Target, a DUF86 domain-containing protein from Rhodospirillales: MTFKDWRVRIEDMIEAIERIRRYTDGMDERRFVADDRTVDAVIRNLEIVGEAAKRVPSQVAERHPDIPWSRMTEMRNILVHEYHSVDPSIVFDTARRDLPPLLGPLKSLLAEKNGNGNGG

Starting nanobody, numbered sequentially along its chain: DVQLVESGGGLVQPGGSLRLSCAASGFTFSSYSMGWFRQAPGKEREFIGAIKANTGSTFYAVSVKGRFTISRDNSKNTLYLQMNSLRPEDTAVYYCAATSFLLTSKAEYFQYWGQGTLVTVSS

Predicted complex (target, then binder):
């Protein structure tokens, strides 16, 4: 049960990152910062990414150290507890620079077979 | 043994300029966003500004915007703060700090800290 549960968390992360890409497509920073609805939508999906990362078992996370699991979890903590201290320009940079490169590694993790970790 | 070591503090007259440096070691500098904070006697630590990992995008507190410039040199593992048009209210101990994935102005979310360097602005 738990190992199938973690694949759902990976799918949640991928879907949230793809939503963020779609929501910010064609935007520059000035347009994003001025668009409160889009800012809020992106922040919500950043929270989803961090919450899902928190729920991935440590044995899965340890096999993929190229994915910044703890940093994503801390991102969610910041957004939930200190929302008003986060500059929308920083949110835009995170959304456009830091997240898209994670799609490849996350999709590769999903492609691993049941009982894997020793598939070689 | 992560270390952040500030230098360049000192006494300066109002209207003057000063450049602070922060030498980093013990972690992958280019992967962390960096920030500057300051603390005046009897006051809480105040966010000054930050610079994002890799991009060099900078963010400043309203109190220093236009007067202070943050930069970094990833080849030297060094963070800089250029302070211009200094005022007596800029007198404080200045700290550099390193933070995780999402930049914030909240000090509790910075993972590594320097010891501080004193800047005194007085006539």
């Amino acid at each position: 049960m738990t190992f199938k549960d973690w694949r759902v968390r990976i799918e949640d992360m991928i879907e949230a990152i793809e939503r963020i890409r779609r929501y910010t497509d064609g935007m520059d920073e000035r347009r994003f910062v001025a668009d409160d609805r889009t800012v809020d939508a992106v922040i919500r999906n950043l929270e989803i990414v961090g919450e899902a990362a928190k729920r991935v078992p440590s044995q899965v996370a340890e096999r993929h150290p190229d994915i910044p699991w703890s940093r994503m979890t801390e991102m969610r903590n910041i957004l939930v507890h200190e929302y008003h201290s986060v500059d929308p320009s920083i949110v835009f940079d995170t959304a456009r620079r830091d997240l898209p490169p994670l799609l490849g590694p996350l999709k590769s993790l999903l492609a691993e077979k049941n009982g894997n970790g020793n598939g070689g | 043994d992560v270390q952040l070591v500030e230098s360049g503090g000192g006494l300066v007259q109002p209207g003057g300029s000063l450049r602070l440096s922060c030498a980093a070691s013990g972690f992958t500098f280019s992967s962390y966003s960096m920030g500057w904070f300051r603390q005046a006697p009897g006051k809480e630590r105040e966010f000054i500004g930050a610079i994002k990992a890799n991009t060099g995008s900078t963010f400043y507190a309203v109190s220093v915007k236009g007067r202070f410039t943050i930069s970094r040199d990833n080849s030297k593992n060094t963070l800089y703060l250029q302070m211009n048009s200094l005022r007596p209210e800029d007198t404080a101990v200045y700290y550099c700090a390193a933070t995780s994935f999402l930049l914030t102005s909240k000090a509790e979310y910075f993972q590594y800290w320097g010891q501080g360097t004193l800047v005194t602005v007085s006539s």

All structures and binding effects described here were computed rather than measured.

## Variant 1: K52N

Once K52N was introduced into the binder's CDR2, the predicted interaction with the target weakened. The change removed a positive charge, but neither design could be placed reliably on the target, so no contact explained the loss.

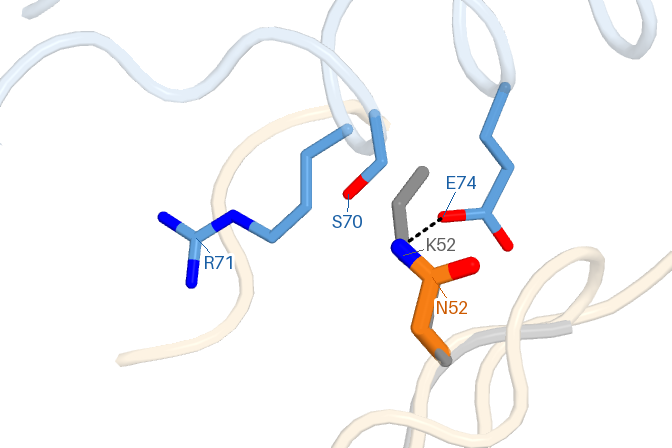
K52N near target S70, R71 and E74, with the old binder overlaid on the new pose (old side chain gray, new orange, target residues blue). The close-ups each come from a single predicted structure, whose polar contacts are dashed; only those that persist from model to model count as bonds in the text.

## Variant 2: T104D

The T104D variant, also built from the starting design, was predicted to be the weaker binder. It added a negative charge to CDR3, but its binding mode remained uncertain, leaving the cause open.

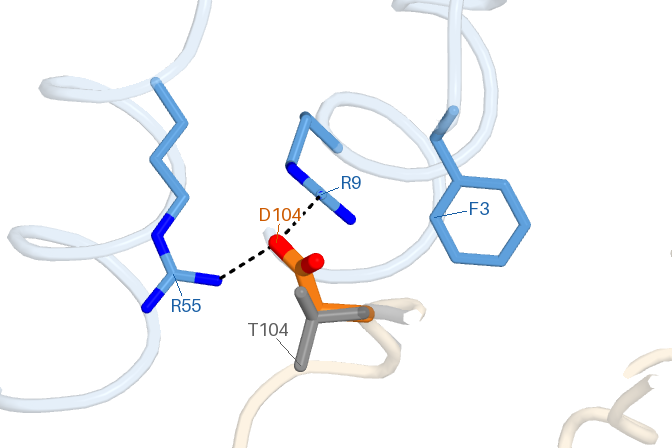
T104D near target F3, R9 and R55, with the old binder overlaid on the new pose.

## Variant 3: T55K and Y109H

Our calculations indicated that T55K in CDR2, together with Y109H in CDR3, disfavored complex formation. No dependable pose emerged, and neither change could be blamed individually. The starting design was kept.

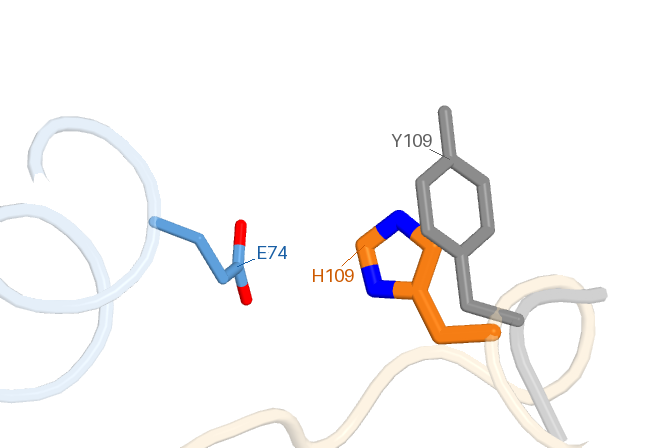
Y109H near target E74, with the old binder overlaid on the new pose.

## Variant 4: S100Q

The modelled interaction of the S100Q variant gained strength over the starting design. The binder now adopted a well-defined pose, although Q100, in CDR3, only grazed target R71. So faint a contact hardly explained the gain, and glutamine may instead have influenced the loop's shape. S100Q was carried forward.

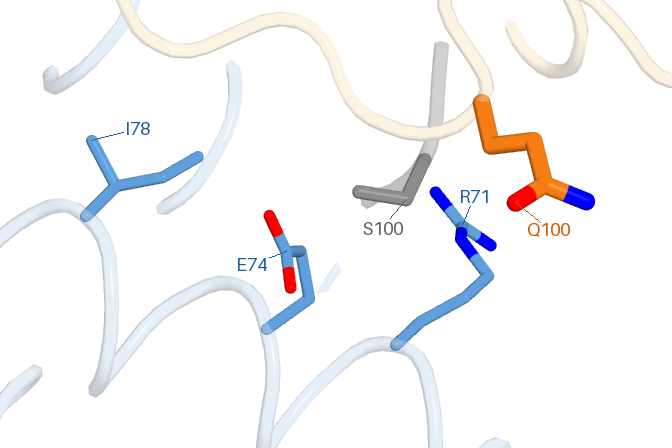
S100Q with target R71, E74 and I78.

## Variant 5: L103A

With L103A introduced into CDR3, the predicted interaction weakened sharply. In the best design so far, L103 had nestled against target M75, I78 and L79, while its backbone hydrogen-bonded to that of target D87. With alanine, the pose became uncertain, probably because a methyl group could not cover this hydrophobic patch. Leucine stayed.

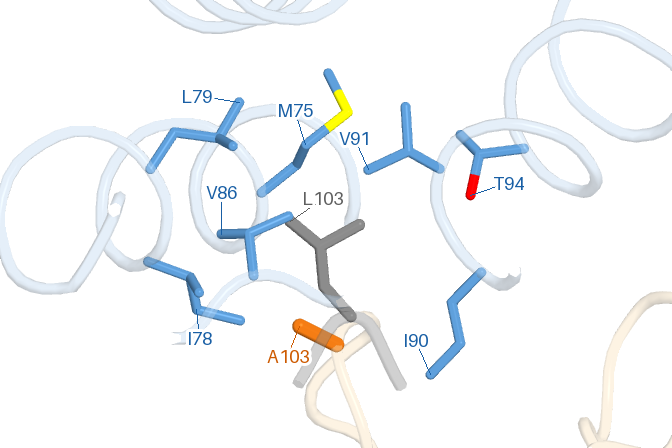
L103A overlaid on the earlier pose, with target M75, I78, L79 and their neighbors.

## Variant 6: L103N

Built from the best design so far, the L103N variant was expected to be a much weaker binder. It too lacked a reliable pose. Asparagine is close to leucine in size but polar, suggesting that target M75, I78 and L79 required nonpolar surface as well as bulk. Leucine was again retained.

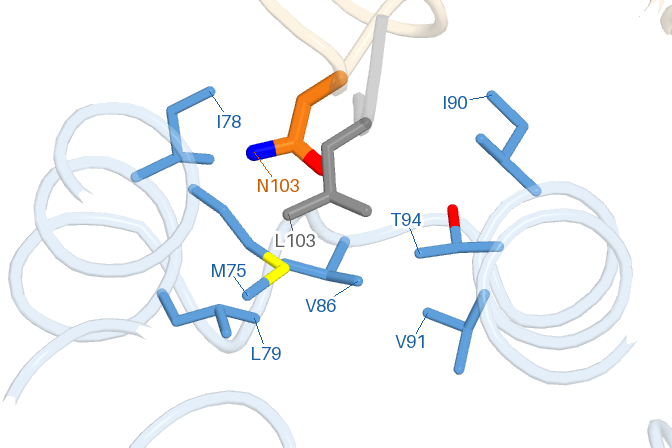
L103N overlaid on the earlier pose, with target M75, I78, L79 and their neighbors.

## Variant 7: S31D and S105R

Our calculations indicated that S31D and S105R together strongly favored complex formation. Neither serine had touched the target consistently. In CDR1, D31 now hydrogen-bonded through its backbone to target R71, while in CDR3, R105 lay against target D87 and formed a salt bridge with it. Binder F59 lost its contact with target S89.

The new charge pair was a plausible source of the gain, but the changes were not tested separately. Both were carried forward.

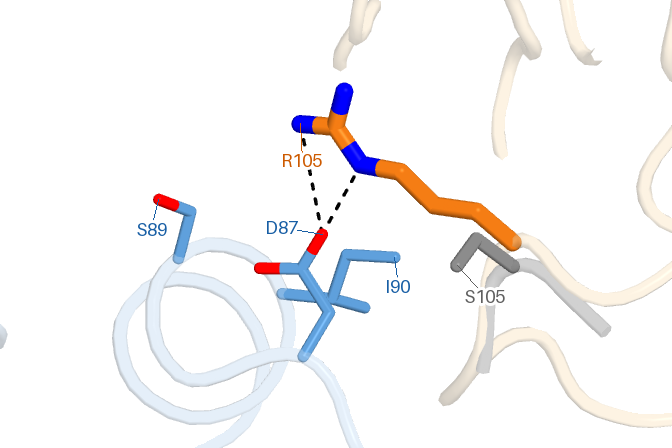
S105R with target D87, S89 and I90.

## Variant 8: K52H

The predicted interaction of the K52H variant lost considerable strength against the best design so far. K52 had formed salt bridges with target D93 and D98 and a hydrogen bond with T94. Histidine, shorter and mostly neutral, instead rested against D93 and T94 and hydrogen-bonded to the backbone of target I90.

Other contacts shifted too, and binder T55 lost its backbone hydrogen bond to target R97. The new contacts apparently could not replace a positive charge between two aspartates, and lysine stayed.

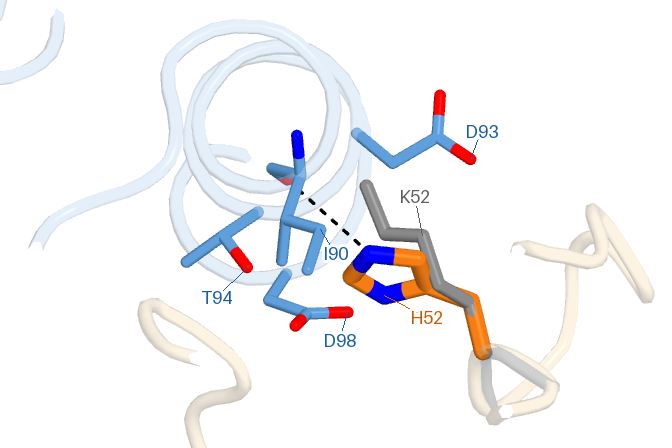
K52H with target I90, D93, T94 and D98, the old binder overlaid on the new pose.

## Variant 9: L102E

Once L102E was introduced into CDR3, the computed interaction became far weaker. Leucine had leaned on target I90. Glutamate formed a salt bridge with target R71 but also approached the negatively charged D98. Next door, binder F101 gained target I78 while losing R71, M75 and T94. Repulsion and disrupted packing probably outweighed the new bridge, and the change was dropped.

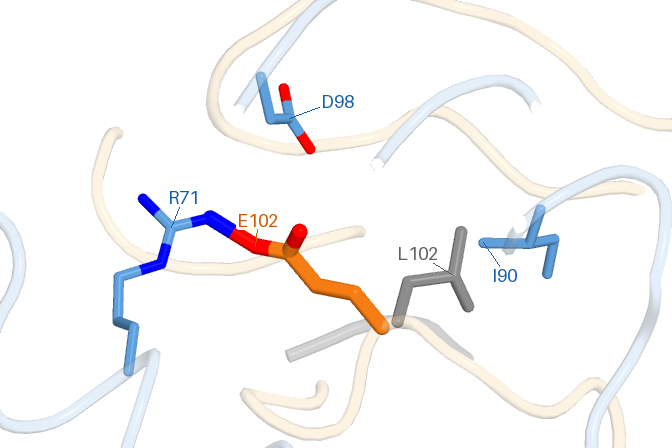
L102E with target R71, I90 and D98.

## Variant 10: R105G and Y109R

The variant adding R105G and Y109R to the best design so far was predicted to bind much more weakly. Glycine gave up the salt bridge to target D87. Y109 had touched and hydrogen-bonded to target E82, whereas R109 lay against I78 without pairing with that acid. New CDR2 contacts with target S89 and D93 evidently did not compensate. Either change could have caused the loss, and neither was kept.

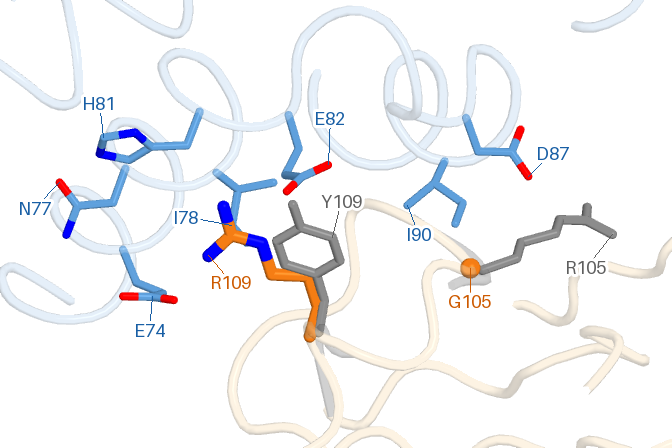
Y109R and R105G with target residues including I78, E82 and D87.

## Variant 11: F101Y and R105S

Our calculations indicated that F101Y with R105S strongly disfavored complex formation. In CDR3, F101 had contacted target R71, E74, M75 and T94. Tyrosine kept only R71 and E74, perhaps because its hydroxyl fitted poorly there. Serine lost the bridge to target D87, and binder T55 lost its hydrogen bond to target R97. Removing R105 had again accompanied a large loss, though never as a lone change. The pair was discarded.

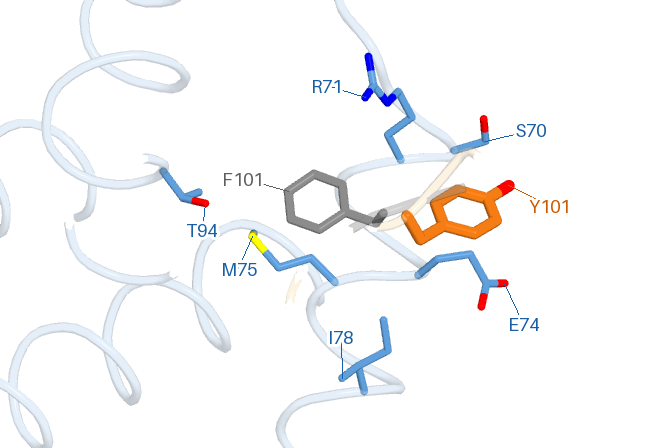
F101Y with target residues including R71, E74, M75 and T94.

## Variant 12: Y109T

The modelled interaction of the Y109T variant gained substantial strength over the best design so far. Threonine still touched target E82, without tyrosine's hydrogen bond, and binder T104 gained a contact with target S85. A smaller side chain may have let CDR3 settle more comfortably, although the contacts alone did not explain so large a gain. Y109T was carried forward.

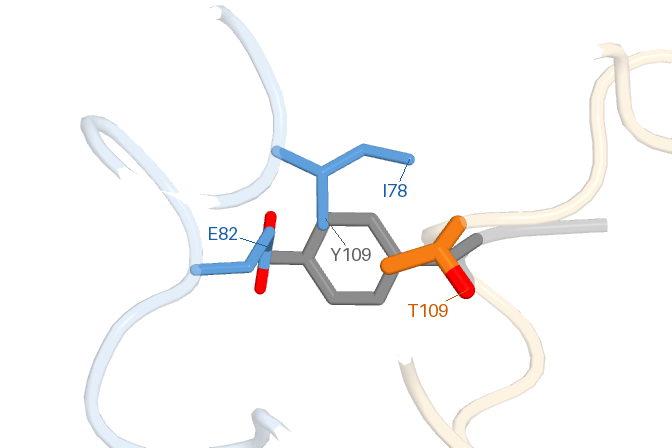
Y109T with target I78 and E82.

## Variant 13: L102F

With L102F introduced, the predicted interaction persisted essentially unaltered. Phenylalanine rested on target I90 as leucine had, although binder N54 lost a hydrogen bond to target D98 and binder R105 no longer packed against target D87. Taken with L102E, this suggested that nonpolar character mattered more here than exact shape. Leucine was retained.

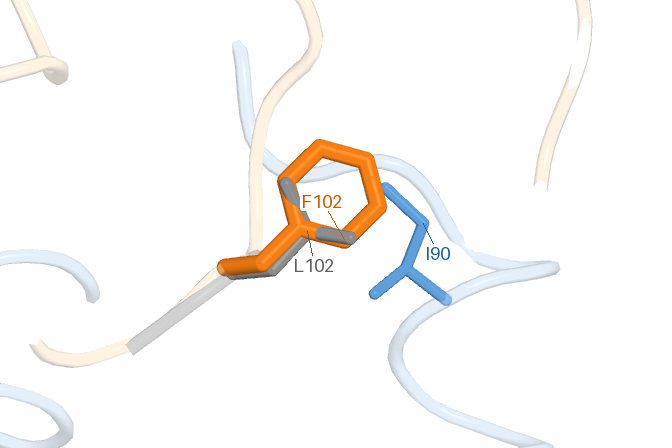
L102F with target I90.

## Variant 14: F59Y and F101R

Built from the best design so far, the variant with F59Y and F101R was computed to be by far the weaker binder. In CDR2, F59 had lain against target I90 and D93, while F101 had covered target R71, E74, M75 and T94. No trustworthy pose remained. An arginine beside target R71 may have been repelled, but the added hydroxyl at position 59 could also have contributed. Both changes were dropped.

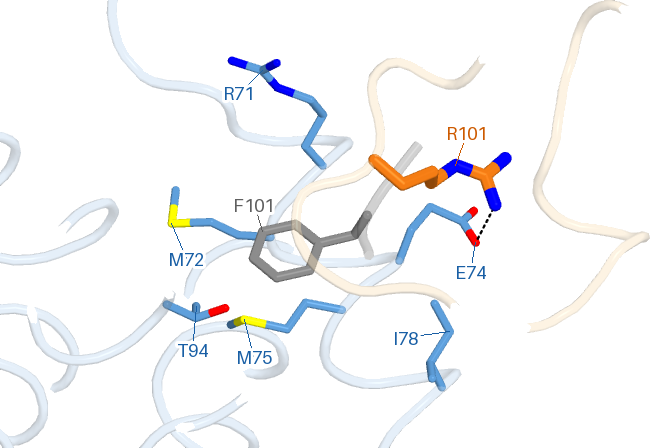
F101R with target residues including R71, E74, M75 and T94.

## Variant 15: F101R and L103F

Our calculations indicated that F101R with L103F heavily disfavored complex formation. The changes replaced two side chains that had shared target M75, and the binder could no longer be placed reliably. F101R was a natural suspect, being common to this variant and the previous one, but a rigid ring might also have fitted poorly in leucine's place. Neither change was kept.

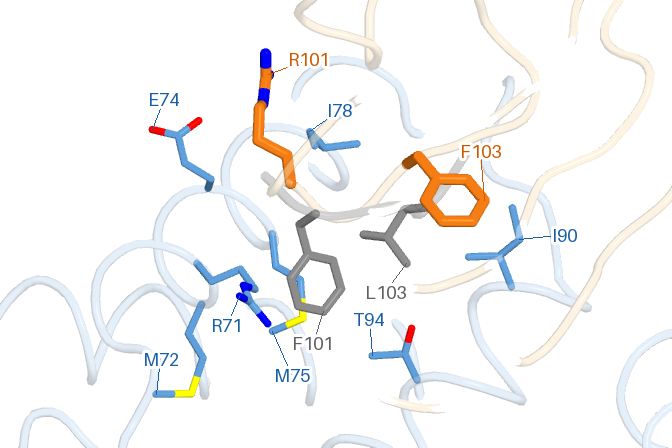
L103F and F101R with target residues including R71, M75, I78 and I90.

## The resulting design and what the target favored

The best design overall was variant 12, which carried S31D, S100Q, S105R and Y109T. It had a confidently modelled interface and was predicted to bind far better than the starting nanobody.

Final sequence: DVQLVESGGGLVQPGGSLRLSCAASGFTFSDYSMGWFRQAPGKEREFIGAIKANTGSTFYAVSVKGRFTISRDNSKNTLYLQMNSLRPEDTAVYYCAATQFLLTRKAETFQYWGQGTLVTVSS

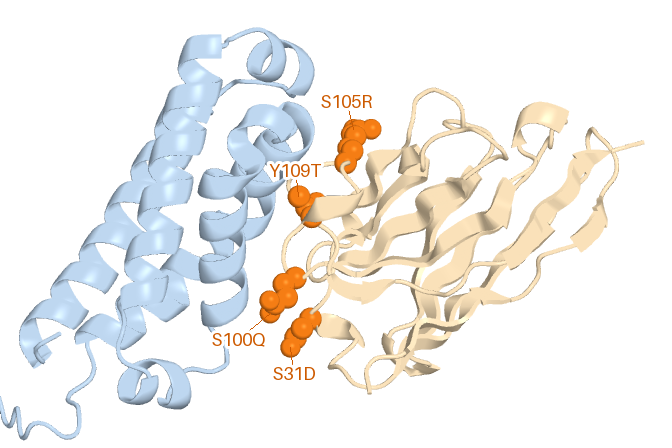
The final complex, with the target pale blue, the binder pale orange and side chains differing from the start as orange spheres.

The predictions favored a hydrophobic CDR3 core: phenylalanine at 101 against target R71, E74, M75 and T94, leucine or phenylalanine at 102 on target I90, and leucine at 103 on target M75, I78 and L79. Around it, they favored long, positive side chains facing the target's acids, with binder K52 bridging D93 and D98 and binder R105 pairing with D87.

Glutamine at 100, beside target E74, and a compact threonine at 109, beside target E82, were also preferred. In CDR2, N54, T55, S57 and F59 added contacts along the target helix spanning I90 to D98, though their individual worth was untested. Binder D31 made no steady contact in the final model.

The predictions argued against shrinking L103 or making it polar, placing an acid at 102, and removing the charge at 52. On the less direct evidence of paired changes, they also disfavored giving up R105 or putting a more polar side chain at 101.